Design review of a nanobody against the metal-dependent hydrolase YfiT

A histidine on a helix of the target lay where the nanobody's framework, CDR1 and CDR3 came together. The target was the metal-dependent hydrolase YfiT from Planctomycetota, possibly a single domain of the protein. All structures and outcomes here were computed by prediction, and none was confirmed by experiment.

Target sequence: MSADQLIERYLAGPALLRQAVAGMTREQLLARPVAGKWSTLELVAHIADFEPVYLDRMKRTIAQHEPTMFSGDPDLFASKLAYHERDLEEELNLIAACRTHMGRILKTLPADAFHRCGIHTENGPMTLEKILTNIANHIPHHLPFVQEKRQALGV

Starting nanobody: QWQLVESGGGLVQAGGSLRLSCTASGFTFRPYNMGWYRQTAGNEREWVALITYDGDTSYADSVKGRFTISRDNAKNTVYLQMNSLKPEDTAVYYCTAGAGIERRFRPQEYWGQGTPVTVSS

Here is the predicted structure of the unmutated complex.
Amino acid sequence: MSADQLIERYLAGPALLRQAVAGMTREQLLARPVAGKWSTLELVAHIADFEPVYLDRMKRTIAQHEPTMFSGDPDLFASKLAYHERDLEEELNLIAACRTHMGRILKTLPADAFHRCGIHTENGPMTLEKILTNIANHIPHHLPFVQEKRQALGV
Amino acid sequence: QWQLVESGGGLVQAGGSLRLSCTASGFTFRPYNMGWYRQTAGNEREWVALITYDGDTSYADSVKGRFTISRDNAKNTVYLQMNSLKPEDTAVYYCTAGAGIERRFRPQEYWGQGTPVTVSS
């Protein structure tokens, strides 16, 4: 997939997520209809929380030589960062703003910039192309989980 | 519905080999990273191996040189070739798919039902 195609996929994600959660009430967003899985609101908060993480990863990989990228812990974030208190519209706006902001930067880059690496503390070197691929796939990866929760709720 | 089905587990003597398979249905797994984890009774699932969407592999230190992860995107299948098996490799083996590379157990991801492996001494 070309850098332009990756950037397009990245930028298209927020609208897909907004469509996937459209029309859900607060009670439905907070419900956990699938045993052992997050609620829809927790899932959206998880996506929102990793937007700044990936902004930092991408920005440092562009600007610095082989910056350190720390591993994340999604379940710890969910347990400690008040996912049950999040506001859906605020989370969706954060996601969209992060990607619009970063997309503007990414569109300025020469092709060879996507070969630059950051160093993940657990997995070693990752190119900007791989970092972008991972975050571009993050919303599409989670959309079926949203559909599963909606189906279980009958909505 | 996204489903992952592991197979190929069983009873094997120490020093033996097994090949585990994990087949995805309801989605095309080509854009995702695939991982193998294992679990012994009373413990959390531990990471064993990862293969990225573009084929880079990594392994836990305890299995390096003995286990090989591979993928066949046309068959929506990921494999774990396990050679030189030891009794401490006895566990239920699970596969998962995701967009990230995090090694910690991720209960929110898609997981298979697991395939048991017993290595006798």

Residues are numbered sequentially along each chain, not by an antibody scheme. The histidine was target His141, and at the start binder Trp2, Tyr32, Ala99, Glu109 and Tyr110 gathered around it. CDR2 faced target Lys130 and Thr133, while CDR3 reached across the strands near target Asn123 and the loops carrying target Lys37 and Asp73. Each variant was compared with the baseline, meaning the best design up to that point.

1. Ile101→Asp changed a CDR3 residue that rested against target His120, Asn123 and Met126 and made a backbone hydrogen bond to Asn123. The variant was predicted to bind far less tightly than the baseline and was set aside. It had no reliable pose from which to read new contacts. A carboxylate was probably a poor substitute for a hydrocarbon side chain beside the methionine, since shielding a charge from water is costly.

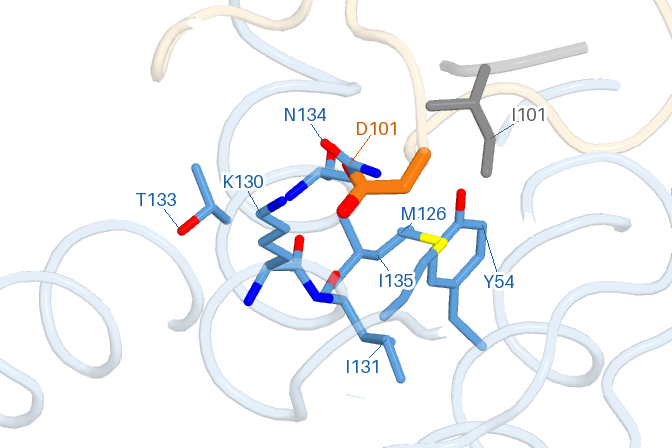
Ile101→Asp laid onto the earlier pose near target Tyr54, Met126 and Asn134, with the old side chain gray, the new one orange and target residues blue. The close-ups each come from a single predicted structure, whose polar contacts are dashed; some don't hold up in repeat predictions, and the text doesn't count them.

2. Tyr32→Arg in CDR1 and Tyr53→Phe in CDR2 were made together. Tyr32 had lain against target His141, while Tyr53 had contacted target Lys130 and Thr133 and hydrogen-bonded to the latter. For predicted binding, the pair was strongly detrimental, and neither change was kept. The variant could not be placed on the target with confidence. Losing the ring at position 32 or the hydroxyl at position 53 could have been responsible, but their effects could not be separated.

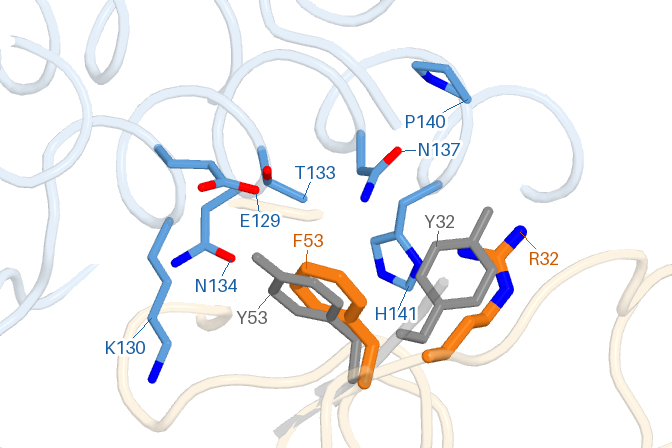
Tyr32→Arg and Tyr53→Phe laid onto the earlier pose, with target Lys130, Thr133, Asn137 and His141.

3. Pro107→Asn replaced a CDR3 proline that leaned on target Asp75 and hydrogen-bonded through its backbone to target Lys37. In silico, the change raised affinity, and this variant became the baseline. Asn107 itself only grazed target Gly36 and Lys37. Elsewhere, binder Trp2 gained contact with target Phe145, and binder Glu102 gained a hydrogen bond to target His120. Removing proline's backbone constraint may have let the loop and its neighbours settle more favorably.

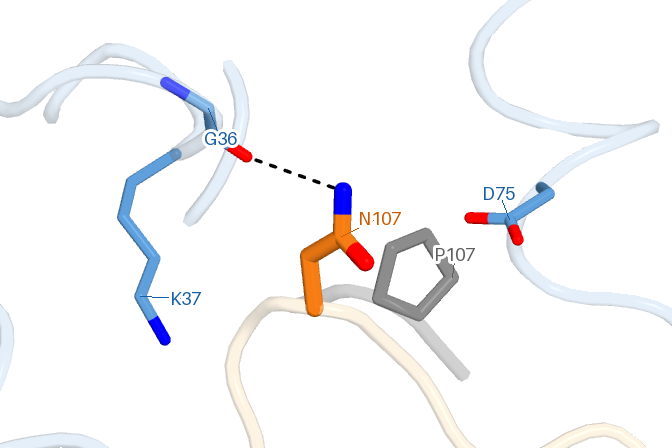
Pro107→Asn beside target Gly36, Lys37 and Asp75.

4. Arg106→Ile changed a CDR3 residue that sat against target Pro74 and formed a salt bridge with target Asp75. The modelled complex was less tightly bound than the baseline, so arginine stayed. Ile106 made no consistent contact with the target, and binder Ala99 lost its contact with target Asn137. The likely cost was the loss of a long, positive side chain able to reach this acidic loop.

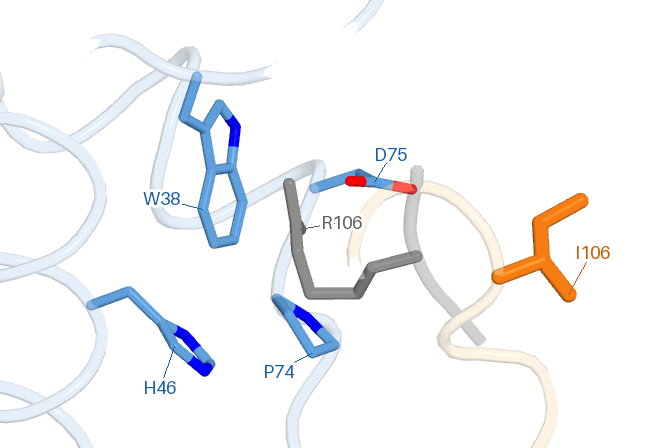
Arg106→Ile with target Trp38, His46, Pro74 and Asp75.

5. Asp56→Tyr replaced a CDR2 aspartate that formed a salt bridge with target Lys130. For computed binding, the change was highly detrimental, and it was dropped. The tyrosine still lay against the lysine but could not pair with its charge. Binder Asn107 picked up contact with target Asp75, while binder Trp2, Ala99 and Glu102 lost their respective contacts with target Phe145, Asn137 and His120. Aromatic packing apparently could not stand in for the ion pair.

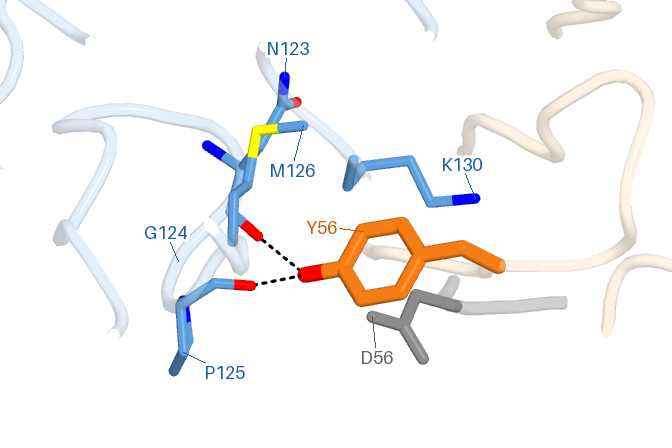
Asp56→Tyr with target Asn123, Pro125, Met126 and Lys130.

6. Glu109→Val altered a CDR3 residue that, in this baseline, only brushed target Lys37, His141 and Phe145. In silico, it lowered affinity sharply, and the baseline stood. Val109 kept a faint touch on target Lys37. Binder Ile101 gained contact with target Tyr54 and His138, as did binder Phe105 with target His142. However, the hydrogen bonds from binder Pro31 to target Asn137 and from binder Tyr53 to target Thr133 disappeared, and binder Tyr32 left target His141. This suggested that the nanobody had shifted at the expense of CDR1 and CDR2.

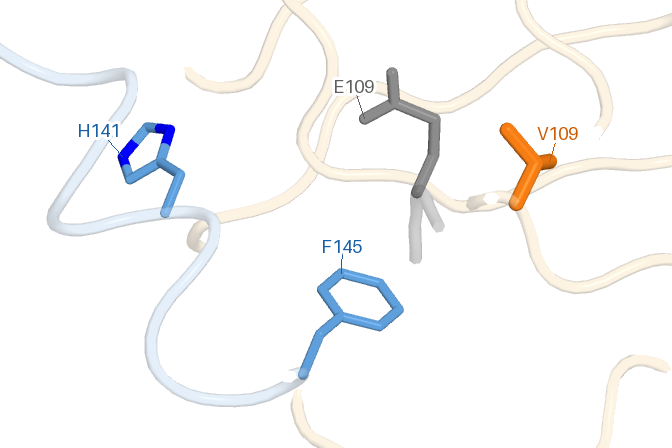
Glu109→Val near target His141 and Phe145.

7. Asp56→Asn exchanged the carboxylate paired with target Lys130 for an amide of nearly the same size. The variant was predicted to bind much less tightly than the baseline and was not kept. No dependable pose emerged. Since both a similar neutral residue and the bulky tyrosine fared badly, the negative charge was probably what mattered here.

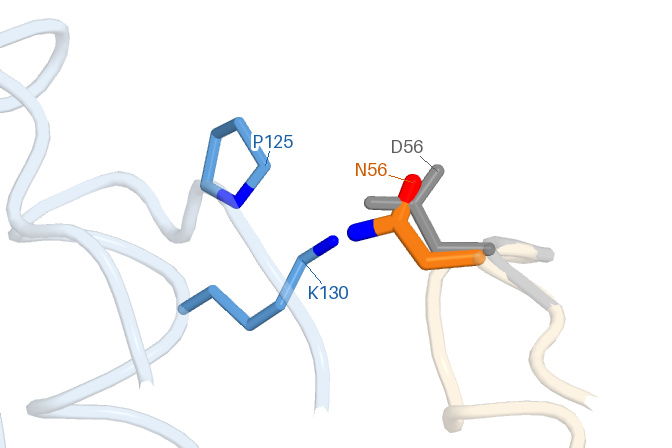
Asp56→Asn laid onto the earlier pose, with target Pro125 and Lys130.

8. Gln108→Pro changed a CDR3 residue that rested on target Trp38. For modelled binding, it was severely detrimental, and glutamine was retained. The variant's placement was too uncertain to assign contacts. Proline restricts the backbone and lacks an amide hydrogen, so it may have distorted the loop as well as removing the glutamine's packing.

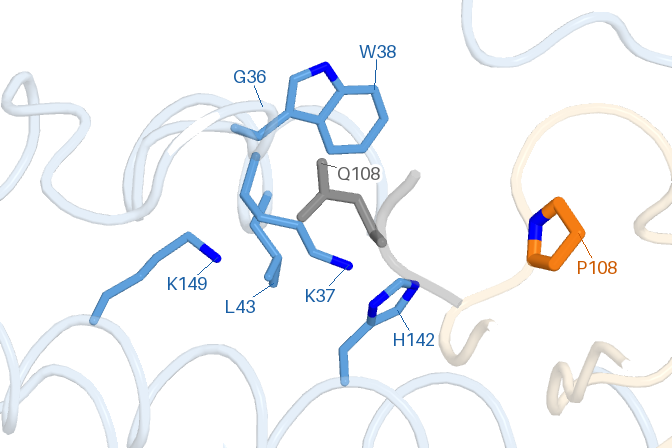
Gln108→Pro laid onto the earlier pose, with target Lys37, Trp38 and Leu43.

9. Tyr53→Lys removed the CDR2 side chain that lay against target Lys130 and Thr133 and hydrogen-bonded to the threonine. In silico, affinity fell steeply, and the change was discarded. There was no trustworthy pose to inspect. The new lysine plausibly gave up the ring's packing while bringing a like charge close to target Lys130.

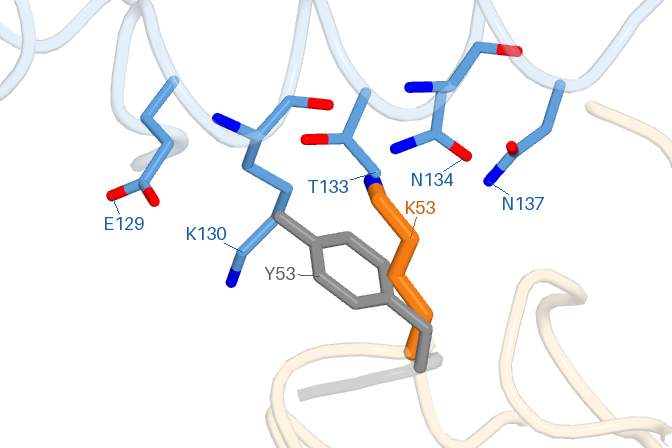
Tyr53→Lys laid onto the earlier pose, with target Glu129, Lys130 and Thr133.

10. Tyr110→Ile replaced the residue at the end of CDR3 that contacted target Phe145. The predicted complex was less tightly bound than the baseline, which remained in place. Isoleucine also met the phenylalanine, so the contacts did not explain the decline. A branched, wholly nonpolar side chain may have suited the position less well.

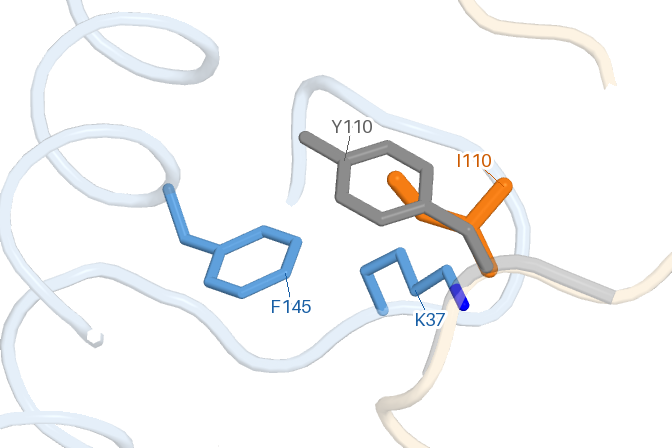
Tyr110→Ile near target Lys37 and Phe145, with the old binder laid onto the new pose.

11. Gly98→Glu and Arg106→Glu were combined in CDR3. Gly98 had only skimmed target His141, whereas Arg106 had contacted target Pro74 and paired with target Asp75. For predicted binding, the combination was strongly detrimental, and both changes were dropped. No reliable arrangement of the complex was found. Charge reversal beside the aspartate and crowding at the former glycine were both plausible causes, though neither was tested alone.

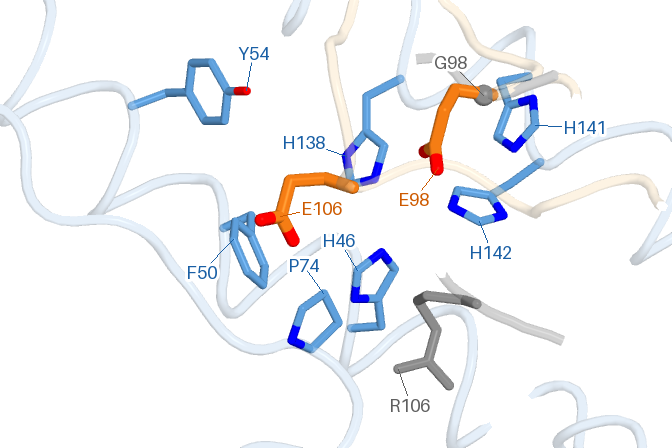
Gly98→Glu and Arg106→Glu laid onto the earlier pose, with target His46, Pro74, His138 and His141.

12. Pro31→Leu in CDR1 came with Ser58→Asn in CDR2. Pro31 had made a backbone hydrogen bond to target Asn137, and Ser58 a hydrogen bond to target Asn123. In silico, the pair raised affinity, and both changes entered the baseline. Leu31 preserved the backbone bond, while Asn58 settled against target Asn123 and hydrogen-bonded to its backbone. The longer reach of asparagine or a freer CDR1 backbone could have helped, but neither change could be credited individually.

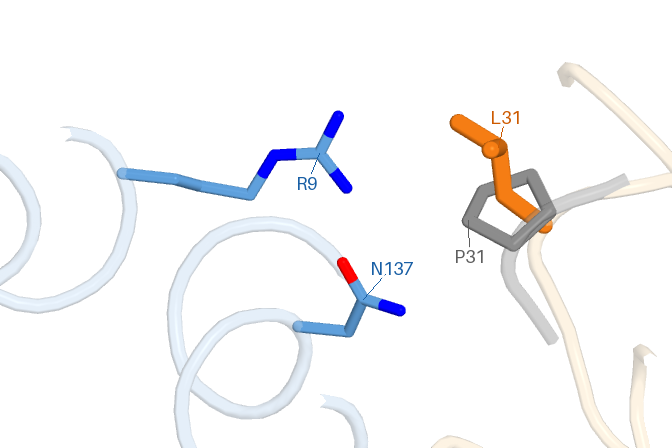
Pro31→Leu with target Arg9 and Asn137.

13. Tyr110→Asp put a small acidic residue in place of the ring that lay against target Phe145. The variant was predicted to bind more tightly than the baseline and replaced it. Asp110 still contacted the phenylalanine, and binder Asp54 gained packing against target Lys130. An aromatic ring was evidently unnecessary. Taken with the isoleucine result, this hinted at a preference for a polar group, although the local contact did not distinguish the three residues.

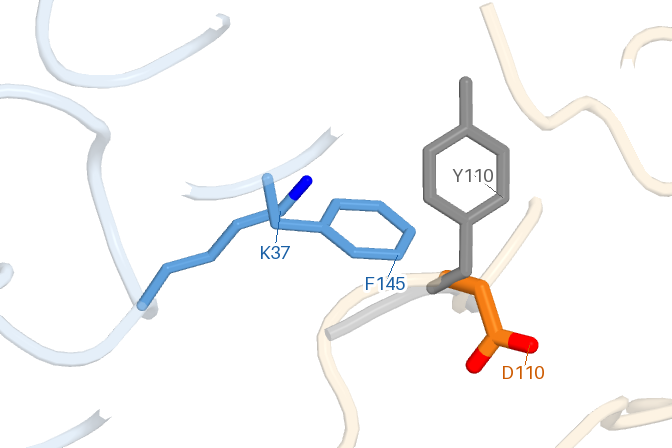
Tyr110→Asp near target Lys37 and Phe145.

14. Arg106→Pro replaced an arginine that by now held target Asp75 through both a salt bridge and a backbone hydrogen bond. For computed binding, the change was highly detrimental, and it was not carried forward. Pro106 instead lay against target Trp38 and Pro74, and binder Gln108 also gained contact with that tryptophan. Hydrogen bonds from binder Asn33 to target Asn134 and from binder Arg104 to target Ser71 were lost, as was the packing of binder Asp54 against target Lys130. As with isoleucine, a nonpolar residue seemed unable to replace the charge pair.

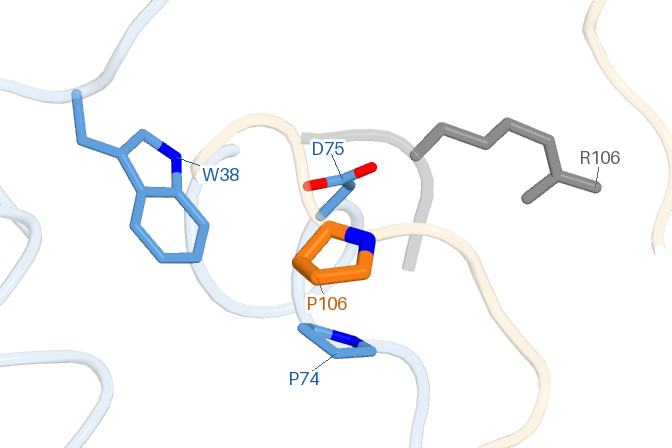
Arg106→Pro with target Trp38, Pro74 and Asp75.

15. Gly98→Val and Gly100→Pro changed CDR3 glycines that made only glancing contact with target His141 and Tyr54, respectively. In silico, the pair greatly lowered affinity, and the baseline was retained. The resulting pose was too uncertain to interpret. Either position may have needed glycine's small size or its access to unusual backbone angles.

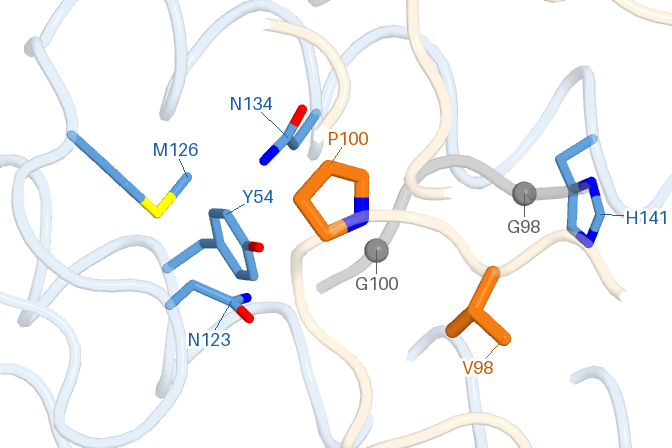
Gly98→Val and Gly100→Pro with target Tyr54, Asn134 and His141.

The best design overall was variant 13, which carried Pro31→Leu, Ser58→Asn, Pro107→Asn and Tyr110→Asp. It was predicted to bind far better than the starting nanobody, and its interface was modelled with confidence.

Final nanobody: QWQLVESGGGLVQAGGSLRLSCTASGFTFRLYNMGWYRQTAGNEREWVALITYDGDTNYADSVKGRFTISRDNAKNTVYLQMNSLKPEDTAVYYCTAGAGIERRFRNQEDWGQGTPVTVSS

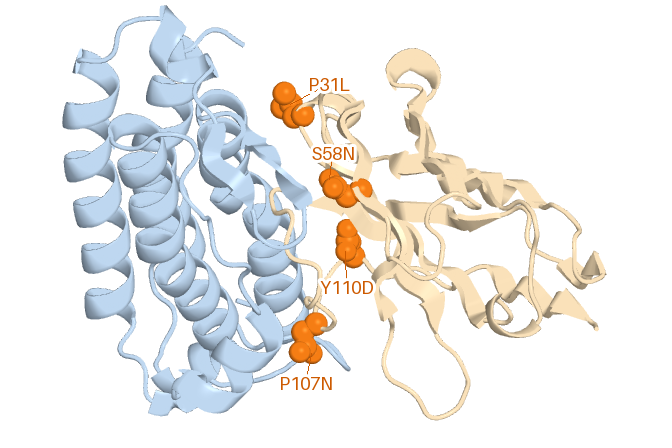
The whole final complex, with the target pale blue, the binder pale orange and the side chains that differ from the start as orange spheres.

The predictions favored a binder that matched the target's charges. In CDR2, that meant aspartate at position 56 paired with target Lys130, accompanied by binder Asp54 and by binder Tyr53 reaching to target Thr133. In CDR3, it meant arginine at 106 for target Asp75 and a hydrophobic residue at 101 against target His120 and Met126. Binder Glu102 and Arg104 formed further salt bridges, and binder Trp2 and Tyr32 covered target His141, though none of these four was varied alone. Glutamate was also preferred to valine at 109, and in the final model it paired with target Lys149.

Predicted affinity improved with small polar side chains at binder positions 107 and 110, and with Leu31 and Asn58 as a pair. The predictions argued against removing the charge at 56, 106 or 109, and against aspartate at 101, lysine at 53, isoleucine at 110 or proline at 106 or 108. They also favored keeping the glycines at 98 and 100, although that evidence came only from combined changes.